# Mutations in a minibinder against a PadR-like regulator

The target is a bacterial transcriptional regulator of the PadR-like family.

Target sequence: MIRKELVAASAEPLILSLLARGESYGYAIIQEIKTRSGNRMGWTDGMLYPVLHRLERKGQIKSRWAEAENGRKRKYYFLKKDGKKALEEHDEHWAMVHAALSGLRKERYV

Starting binder sequence: SALQSARDAYELWEQQEAIDDEDAEYGKQFVSYLIKVARGEIEAPGDPSGFGELSPEVAGMTFEEFLEYARREIAAL

The predicted pose of the binder on its target:
Amino acid sequence: MIRKELVAASAEPLILSLLARGESYGYAIIQEIKTRSGNRMGWTDGMLYPVLHRLERKGQIKSRWAEAENGRKRKYYFLKKDGKKALEEHDEHWAMVHAALSGLRKERYV
Amino acid sequence: SALQSARDAYELWEQQEAIDDEDAEYGKQFVSYLIKVARGEIEAPGDPSGFGELSPEVAGMTFEEFLEYARREIAAL
């Protein structure tokens, strides 16, 4: 399992990245993160919804109710323009960290 | 699990020092909802919408009072 601190640090860019591919809803977001991490990053509702709330408060995403295929109402989340901008910034920051770690890893003796 | 969801949410709000009234109210509603789910008092609908109404007792708590209340309730689970 991935360390809690790293899960927390990646939470916003992960959600923004998923929504950049199209609108989604809470359960689908949890399943996609689980699948893409090879089941090594299991999010709970307790982790997901506070992050969605903050992103919405920041104006980076928005939500609206829609009817799902089974007739139930489901809250869908959509990426906003400021969210796309924030995602680009996250991408730059993660690229910097990755480059530094990769350079040092290449220098390590086995 | 519903218990781990309640713990995760509690920890997120406990760690906040500068919180406005809207975030504090959302936190009270969401953590209370997760505690009820963990107790089996309600079912988790997948995508929580409004979390239901707070009891008058909980609604009247300051956020600090609520965090202590929530800590005790989660510990009892």
């Amino acid at each position: 399992m991935i360390r809690k601190e790293l899960v927390a640090a990646s939470a916003e860019p992960l959600i923004l990245s998923l929504l950049a591919r199209g609108e989604s809803y809470g359960y689908a977001i949890i399943q996609e993160i689980k699948t893409r991490s090879g089941n090594r990053m299991g999010w709970t509702d307790g982790m997901l919804y506070p992050v969605l709330h903050r992103l919405e408060r920041k104006g980076q995403i928005k939500s609206r109710w829609a009817e799902a295929e089974n007739g139930r109402k489901r809250k869908y989340y959509f990426l906003k323009k400021d969210g796309k901008k924030a995602l680009e910034e996250h991408d730059e920051h993660w690229a910097m960290v990755h480059a530094a770690l990769s350079g040092l890893r290449k220098e390590r003796y086995v | 699990s519903a218990l781990q969801s309640a713990r995760d949410a509690y920890e997120l709000w406990e760690q906040q020092e500068a919180i406005d009234d809207e975030d504090a109210e959302y936190g009270k509603q969401f953590v209370s909802y997760l505690i009820k789910v963990a107790r089996g008092e309600i079912e988790a609908p997948g995508d929580p919408s409004g979390f239901g109404e707070l009891s008058p007792e909980v609604a009247g708590m300051t956020f600090e009072e609520f965090l202590e209340y929530a800590r005790r309730e989660i510990a009892a689970l």

All structures and outcomes here are predictions from a model, and none has been checked by experiment.

## Trial 1: A9K and E22D

The starting binder is the initial template, the running best against which a trial is judged. Its A9, in helix 1, rests against target G46, while E22, in helix 2, forms a salt bridge with target R57. What do A9K and E22D do?

They are predicted to diminish binding and are dropped. The variant cannot be placed reliably on the target, so any explanation is tentative: lysine may crowd a spot sized for alanine, or the shorter aspartate may reach R57 poorly.

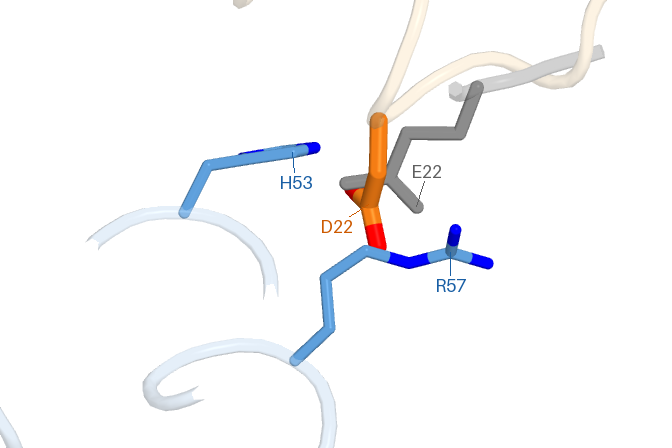
E22D near target H53 and R57, with the old side chain gray, the new one orange and target residues blue. Here and below, any dashes link polar atoms that lie close in one sampled model; the description keeps to bonds found in a majority of the models.

## Trial 2: Y26F and D47E

Binder Y26 lies against target H53, and loop residue D47 hydrogen-bonds to target Y49 and pairs with R74. Does it matter if Y26F removes a hydroxyl and D47E lengthens the acid?

The pair is predicted to be harmless but brings no gain, so the template stays. F26 still meets H53, suggesting that the ring is enough. E47 hydrogen-bonds to target Y49 and the G26 backbone, touching R74 without the salt bridge. Binder F30 also gains contact with target D45.

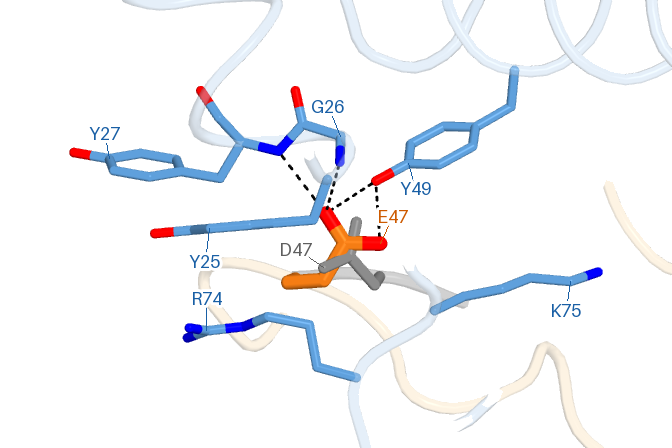
D47E among target G26, Y49 and R74.

## Trial 3: G60A

Binder G60, in helix 3, has no lasting contact with the target. What comes of adding a methyl group through G60A?

Predicted binding is essentially unchanged, and the template keeps glycine. Alanine does not engage the target either, which probably explains the indifference.

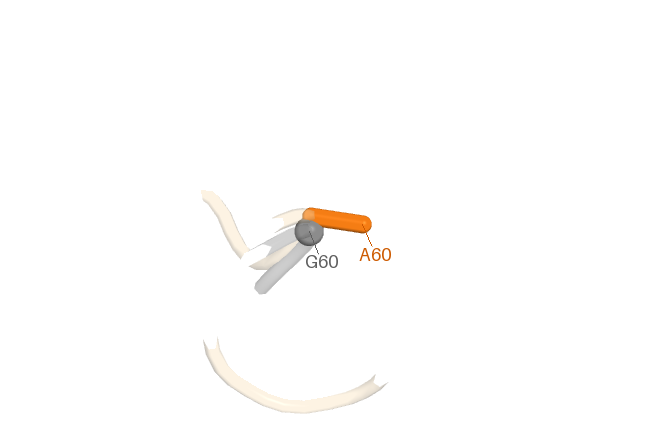
G60A, with no target residue near enough to show.

## Trial 4: D8R and D47W

Binder D8, in helix 1, hydrogen-bonds to target T44 and leans on G46, while binder D47 engages target Y49 and R74. How does the complex respond to D8R and D47W?

These mutations are predicted to destabilize it, and neither is kept. No dependable binding geometry emerges. Each replaces a small acid with a bulky side chain, so lost polar bonds or crowding at either site could be responsible.

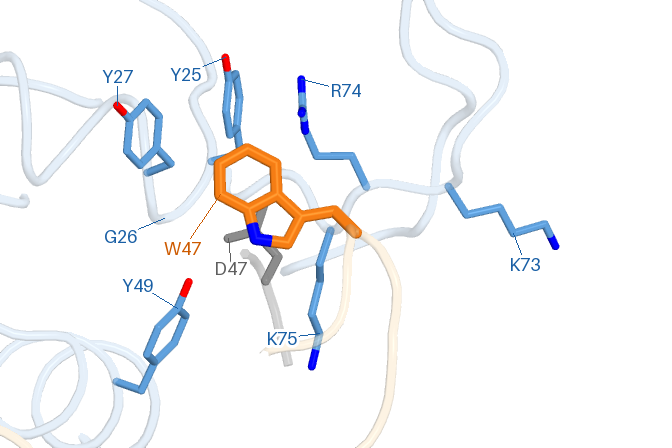
D47W overlaid on the template's pose, near target Y49, R74 and K75.

## Trial 5: D23G and F30I

In binder helix 2, D23 hydrogen-bonds to target H53 and forms a salt bridge with R57, and F30 covers target G46, Y49 and P50. What follows from D23G with F30I?

The combination is predicted to be harmful, so the template stands. The new contacts are uncertain. Glycine removes the carboxylate and may loosen the helix, while isoleucine may cover less target surface than a flat ring.

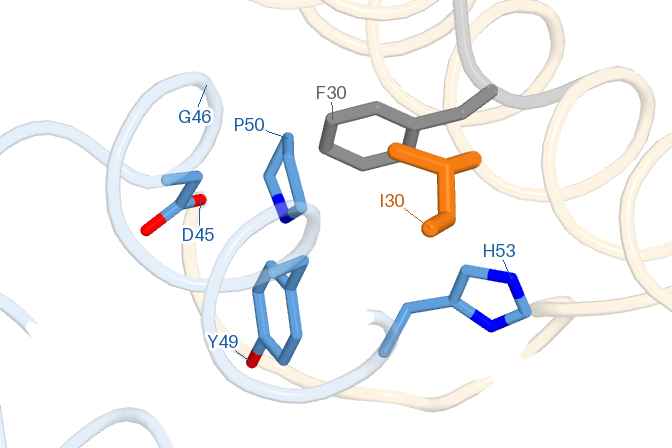
F30I beside target G46, Y49 and P50.

## Trial 6: Y26Q and F30V

Binder Y26 and F30 sit one helical turn apart, the former against target H53 and the latter against G46, Y49 and P50. How do Y26Q and F30V fare?

Together they are predicted to diminish binding, and both are discarded. The model finds no convincing arrangement for the complex. Losing two neighboring rings plausibly strips away a broad packing surface, although their separate contributions are unresolved.

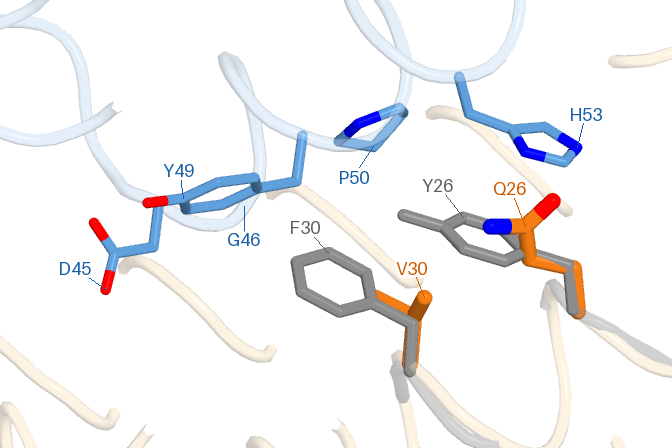
F30V and Y26Q superimposed on the template's pose, with target G46, Y49, P50 and H53.

## Trial 7: D8L and D20K

Binder D8 hydrogen-bonds to target T44, and D20, in the loop after helix 1, forms a salt bridge with target R57. What is the effect of D8L plus D20K?

The pair is predicted to destabilize the complex and is set aside. With the binder's placement unclear, chemistry offers only possible reasons: a leucine side chain cannot hydrogen-bond to T44, and lysine may repel R57.

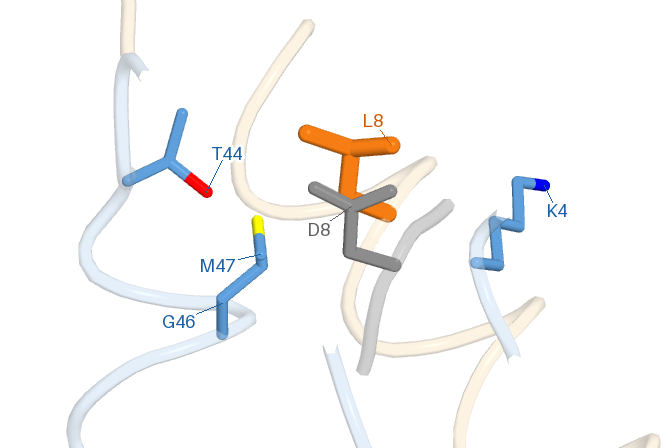
D8L near target K4, T44, G46 and M47.

## Trial 8: A9Q and L12M

Along binder helix 1, A9 touches target G46, and L12 nestles against target M47 and P50. What happens with A9Q and L12M?

This trial is predicted to be harmful, leaving the template in place. It yields no trustworthy contacts. Glutamine, like lysine earlier, may be too large at position 9, but a cost from the flexible methionine cannot be excluded.

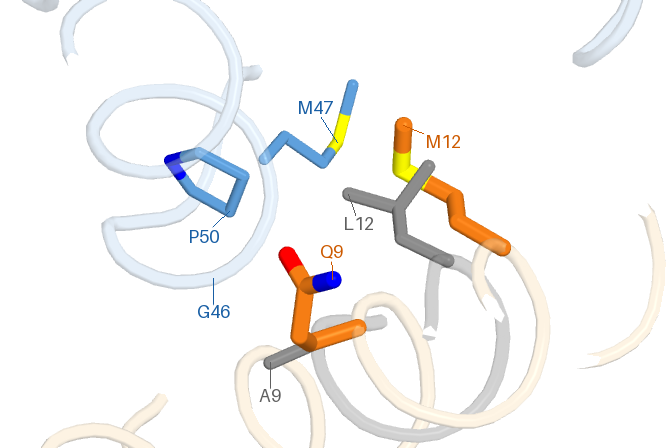
L12M and A9Q laid over the template's pose, beside target G46, M47 and P50.

## Trial 9: Q16E and G46K

Binder Q16, in helix 1, only grazes target R54, and the binder's own G46, in a loop, just brushes target Y49. What do the charges from Q16E and G46K contribute?

They are predicted to leave binding about the same and are not adopted. E16 forms a salt bridge with R54, and K46 touches target Y27. Binder Y26 also gains a hydrogen bond to the target Y49 backbone, and F30 reaches target D45. These added contacts do not explain the flat result.

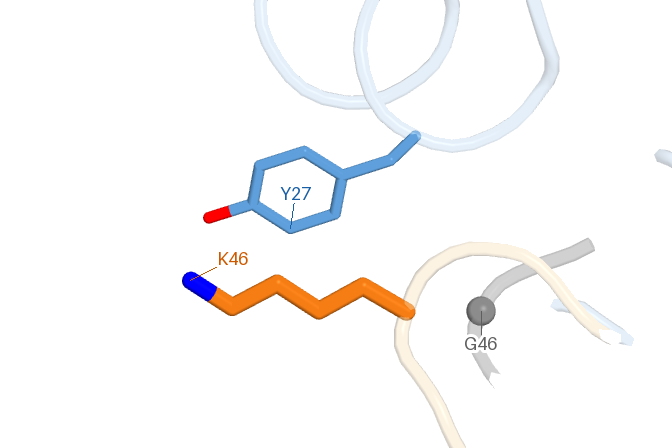
Binder mutation G46K next to target Y27.

## Trial 10: W13L and Y26N

Binder W13, in helix 1, makes marginal contact with target P50, while Y26 rests on target H53. How does the design do with W13L and Y26N?

The mutations are predicted to diminish binding, so both rings stay. The variant has no well-defined position on the target. Asparagine may be a poor substitute for a ring against H53, though tryptophan could also matter by supporting the binder's fold.

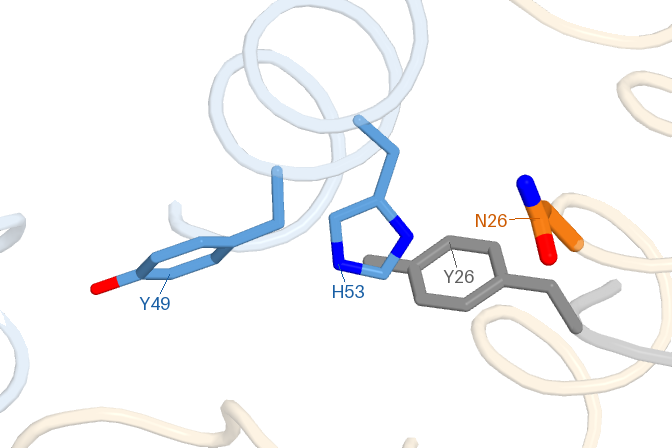
Y26N alongside target Y49 and H53.

## Trial 11: D23Y and Y26L

Binder D23 and Y26 both contact target H53, and D23 also pairs with target R57. What if D23Y introduces a ring while Y26L removes one?

The exchange is predicted to destabilize the complex and is not carried forward. No reliable structure shows why. Tyrosine cannot reproduce the salt bridge, and leucine, although hydrophobic, may fit histidine less well than an aromatic face does.

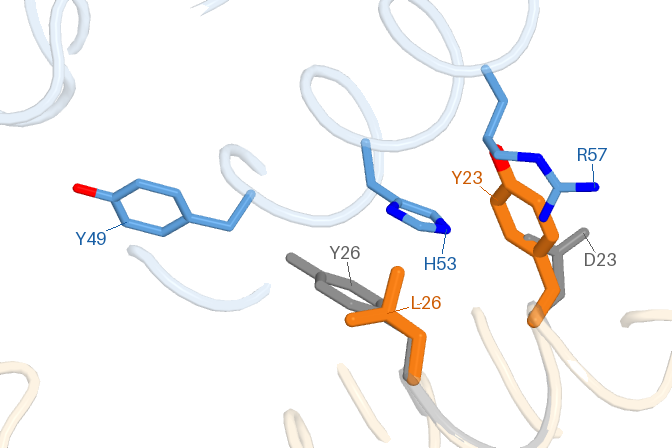
D23Y and Y26L mapped onto the template's pose, with target Y49, H53 and R57.

## Trial 12: E11N

Binder E11, in helix 1, forms a salt bridge with target K4. What does the shorter, neutral side chain of E11N do?

This mutation is predicted to be harmless, with no advantage, and the template retains E11. N11 holds no persistent target contact, so the bridge appears dispensable, perhaps because water competes well for both charges.

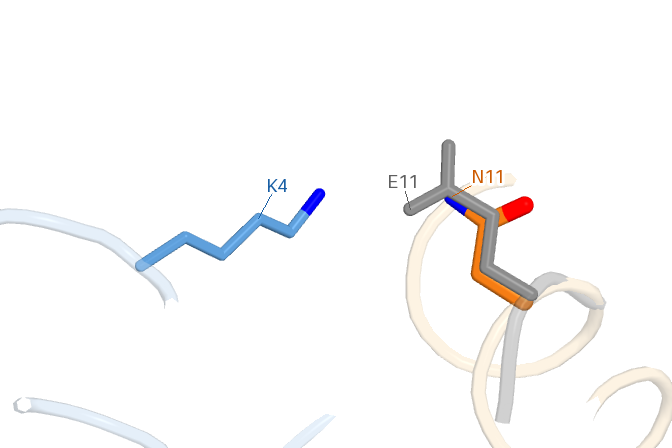
E11N near target K4.

## Trial 13: L12F

Binder L12 sits against target M47 and P50. How does this site take the larger, aromatic side chain of L12F?

L12F is predicted to boost binding greatly, and the variant becomes the template. F12 contacts target P50, V51 and R54, leaving M47. Elsewhere, binder W13 meets target H53, Y26 hydrogen-bonds to the target Y49 backbone and F30 touches target D45, while binder S49 loses target W65.

As the only mutation, L12F earns the credit. Its ring probably fills the space along the target helix more completely than leucine, including the surface offered by the hydrocarbon stem of R54.

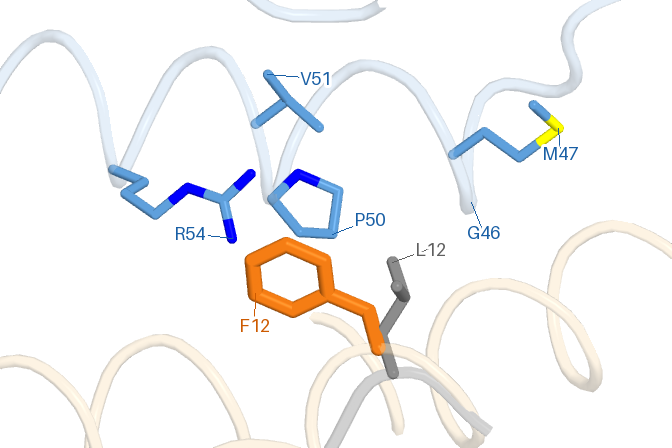
L12F among target M47, P50, V51 and R54.

## Trial 14: S5D and Y26F

Binder S5, in helix 1, lightly touches target T44, D45 and G46. Binder Y26 now contacts target H53 and hydrogen-bonds to the Y49 backbone. What results from S5D with Y26F?

The pair is predicted to be very harmful, and the template is retained. D5 hydrogen-bonds to the backbone of target D45 and G46 but brings its negative charge close to that of D45. F26 lies against Y49 and H53 without the hydrogen bond.

Because Y26F is tolerated in trial 2, suspicion falls on S5D, though this trial does not isolate it. A larger, charged group may fit poorly so close to the target backbone.

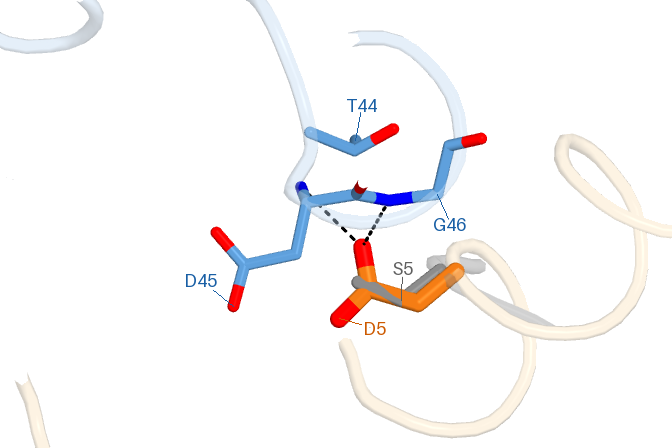
S5D beside target T44, D45 and G46.

## Trial 15: E17G and I19E

Binder E17 and I19 lie in the loop between helices 1 and 2, and neither consistently touches the target. What do E17G and I19E change?

They are predicted to stabilize the complex, and both join F12 in the template. The G17 backbone hydrogen-bonds to target R54, and E19 forms salt bridges with target R54 and R57. Binder D23 also pairs with R54, and S49 regains target W65. In exchange, binder E22 no longer packs against R57, Y26 loses its backbone hydrogen bond and F30 leaves target D45.

Glycine may let the loop turn toward the arginines while glutamate complements their charge, but the two effects cannot be separated.

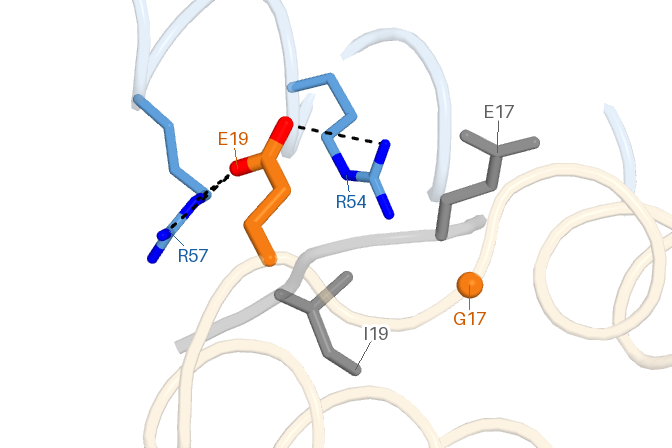
I19E and E17G with target R54 and R57.

## Trial 16: Y26F and D47E

In the current template, binder Y26 touches target H53 and D47 rests against target W65. How do Y26F and D47E behave in this setting?

Once again they are predicted to be harmless without helping, and neither is taken up. F26 keeps the H53 contact, while E47 trades W65 for hydrogen bonds to target Y49 and the G26 backbone. The hydroxyl seems optional, and the loop acid may have comparably good alternative partners.

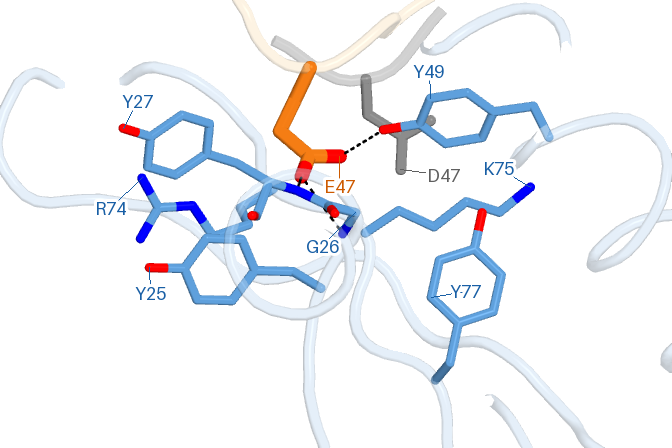
D47E near target G26, Y49, R74 and K75.

## Trial 17: S5R and G17D

Binder S5 now touches target T44 and hydrogen-bonds to the G46 backbone, while the backbone of binder G17 bonds to target R54. Where do S5R and G17D lead?

They are predicted to diminish binding sharply and are rejected. R5 keeps the T44 contact and forms a salt bridge with target D45, and D17 preserves the backbone bond. Binder Q16 gains target R54, and E22 adds contacts with target H53 and R57. However, binder Q4 loses target T44, D8 loses target M47, and D23 loses its hydrogen bond to H53.

Variants with either charge at position 5 fare badly, hinting that small size matters there. Losing glycine's flexibility at position 17 may also contribute.

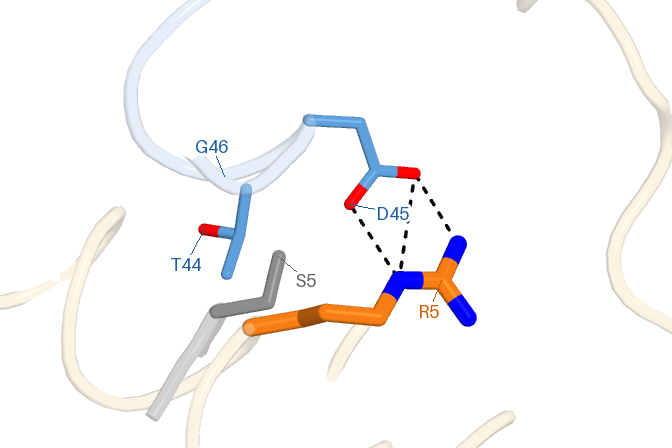
S5R next to target T44, D45 and G46.

## Trial 18: E11D and L34V

Binder E11 pairs with target K4, and L34, in helix 2, skims target G46. What happens when E11D and L34V shorten both side chains?

The complex is predicted to be about as stable as before, so the template is unchanged. D11 keeps the salt bridge, and V34 makes no regular target contact. Both positions are probably peripheral.

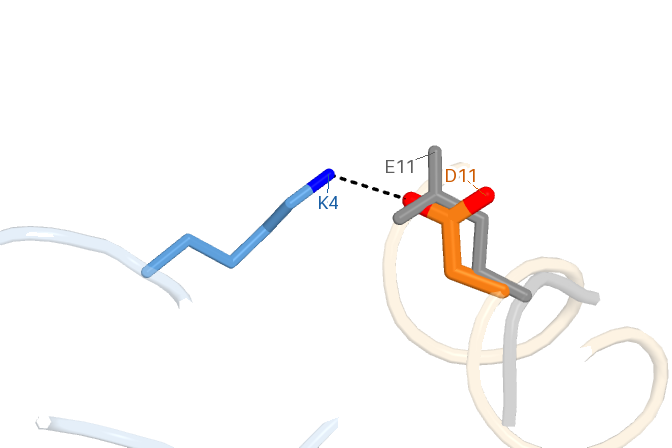
E11D beside target K4.

## Trial 19: P45E and G46E

Binder loop residue P45 has no sustained target contact, and its neighbor G46 scarcely reaches target Y49. What is the effect of adding two acids through P45E and G46E?

The pair is predicted to be helpful and enters the template. E46 forms a salt bridge with target R74, binder D47 gains contact with the same arginine, and E45 only brushes target D45. A more acidic loop plausibly suits the basic target strand carrying K73, R74 and K75, although neither mutation is tried alone.

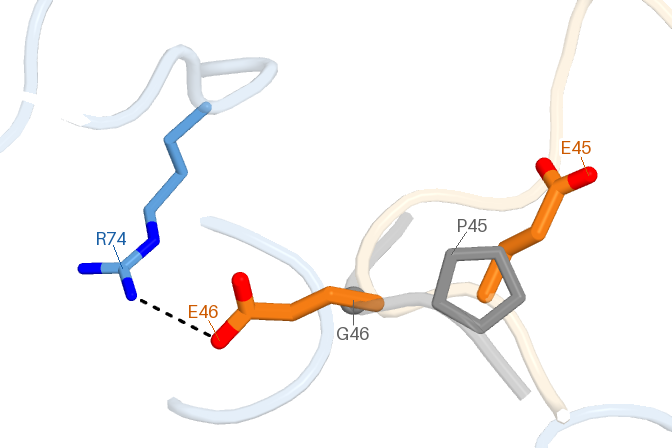
Binder mutations G46E and P45E near target R74.

## The resulting design and what the target wants

The best design overall carries L12F, E17G, I19E, P45E and G46E, which together are predicted to boost binding greatly over the start.

Final binder sequence: SALQSARDAYEFWEQQGAEDDEDAEYGKQFVSYLIKVARGEIEAEEDPSGFGELSPEVAGMTFEEFLEYARREIAAL

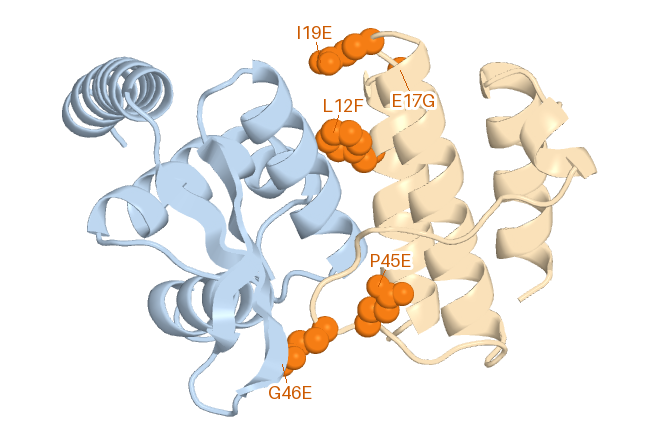
The whole final complex, with the target pale blue, the binder pale orange and side chains that differ from the start as orange spheres.

The predictions favor aromatic side chains against the target helix running through G46, Y49, P50, H53 and R54. Binder F12 has the clearest support. W13, F30 and either tyrosine or phenylalanine at position 26 complete this surface, though their evidence comes from paired mutations.

Around that center, the predictions favor acids facing the target's basic residues. Binder E19, D20, E22 and D23 gather around target R54 and R57, with glycine at 17 offering a backbone bond, while binder E46 and D47 meet the target strand at R74 and K75. Near target T44 and G46, small residues at binder positions 5 and 9 and a hydrogen-bonding aspartate at 8 appear preferable. Binder positions 11, 34 and 60 tolerate the substitutions tried.

The predictions argue against bulky or charged residues at binder positions 5 and 9, non-aromatic replacements for the central rings, and removal of the acids at 8, 20 and 23. An extra salt bridge does not by itself ensure better predicted binding, especially when existing contacts are lost along the way.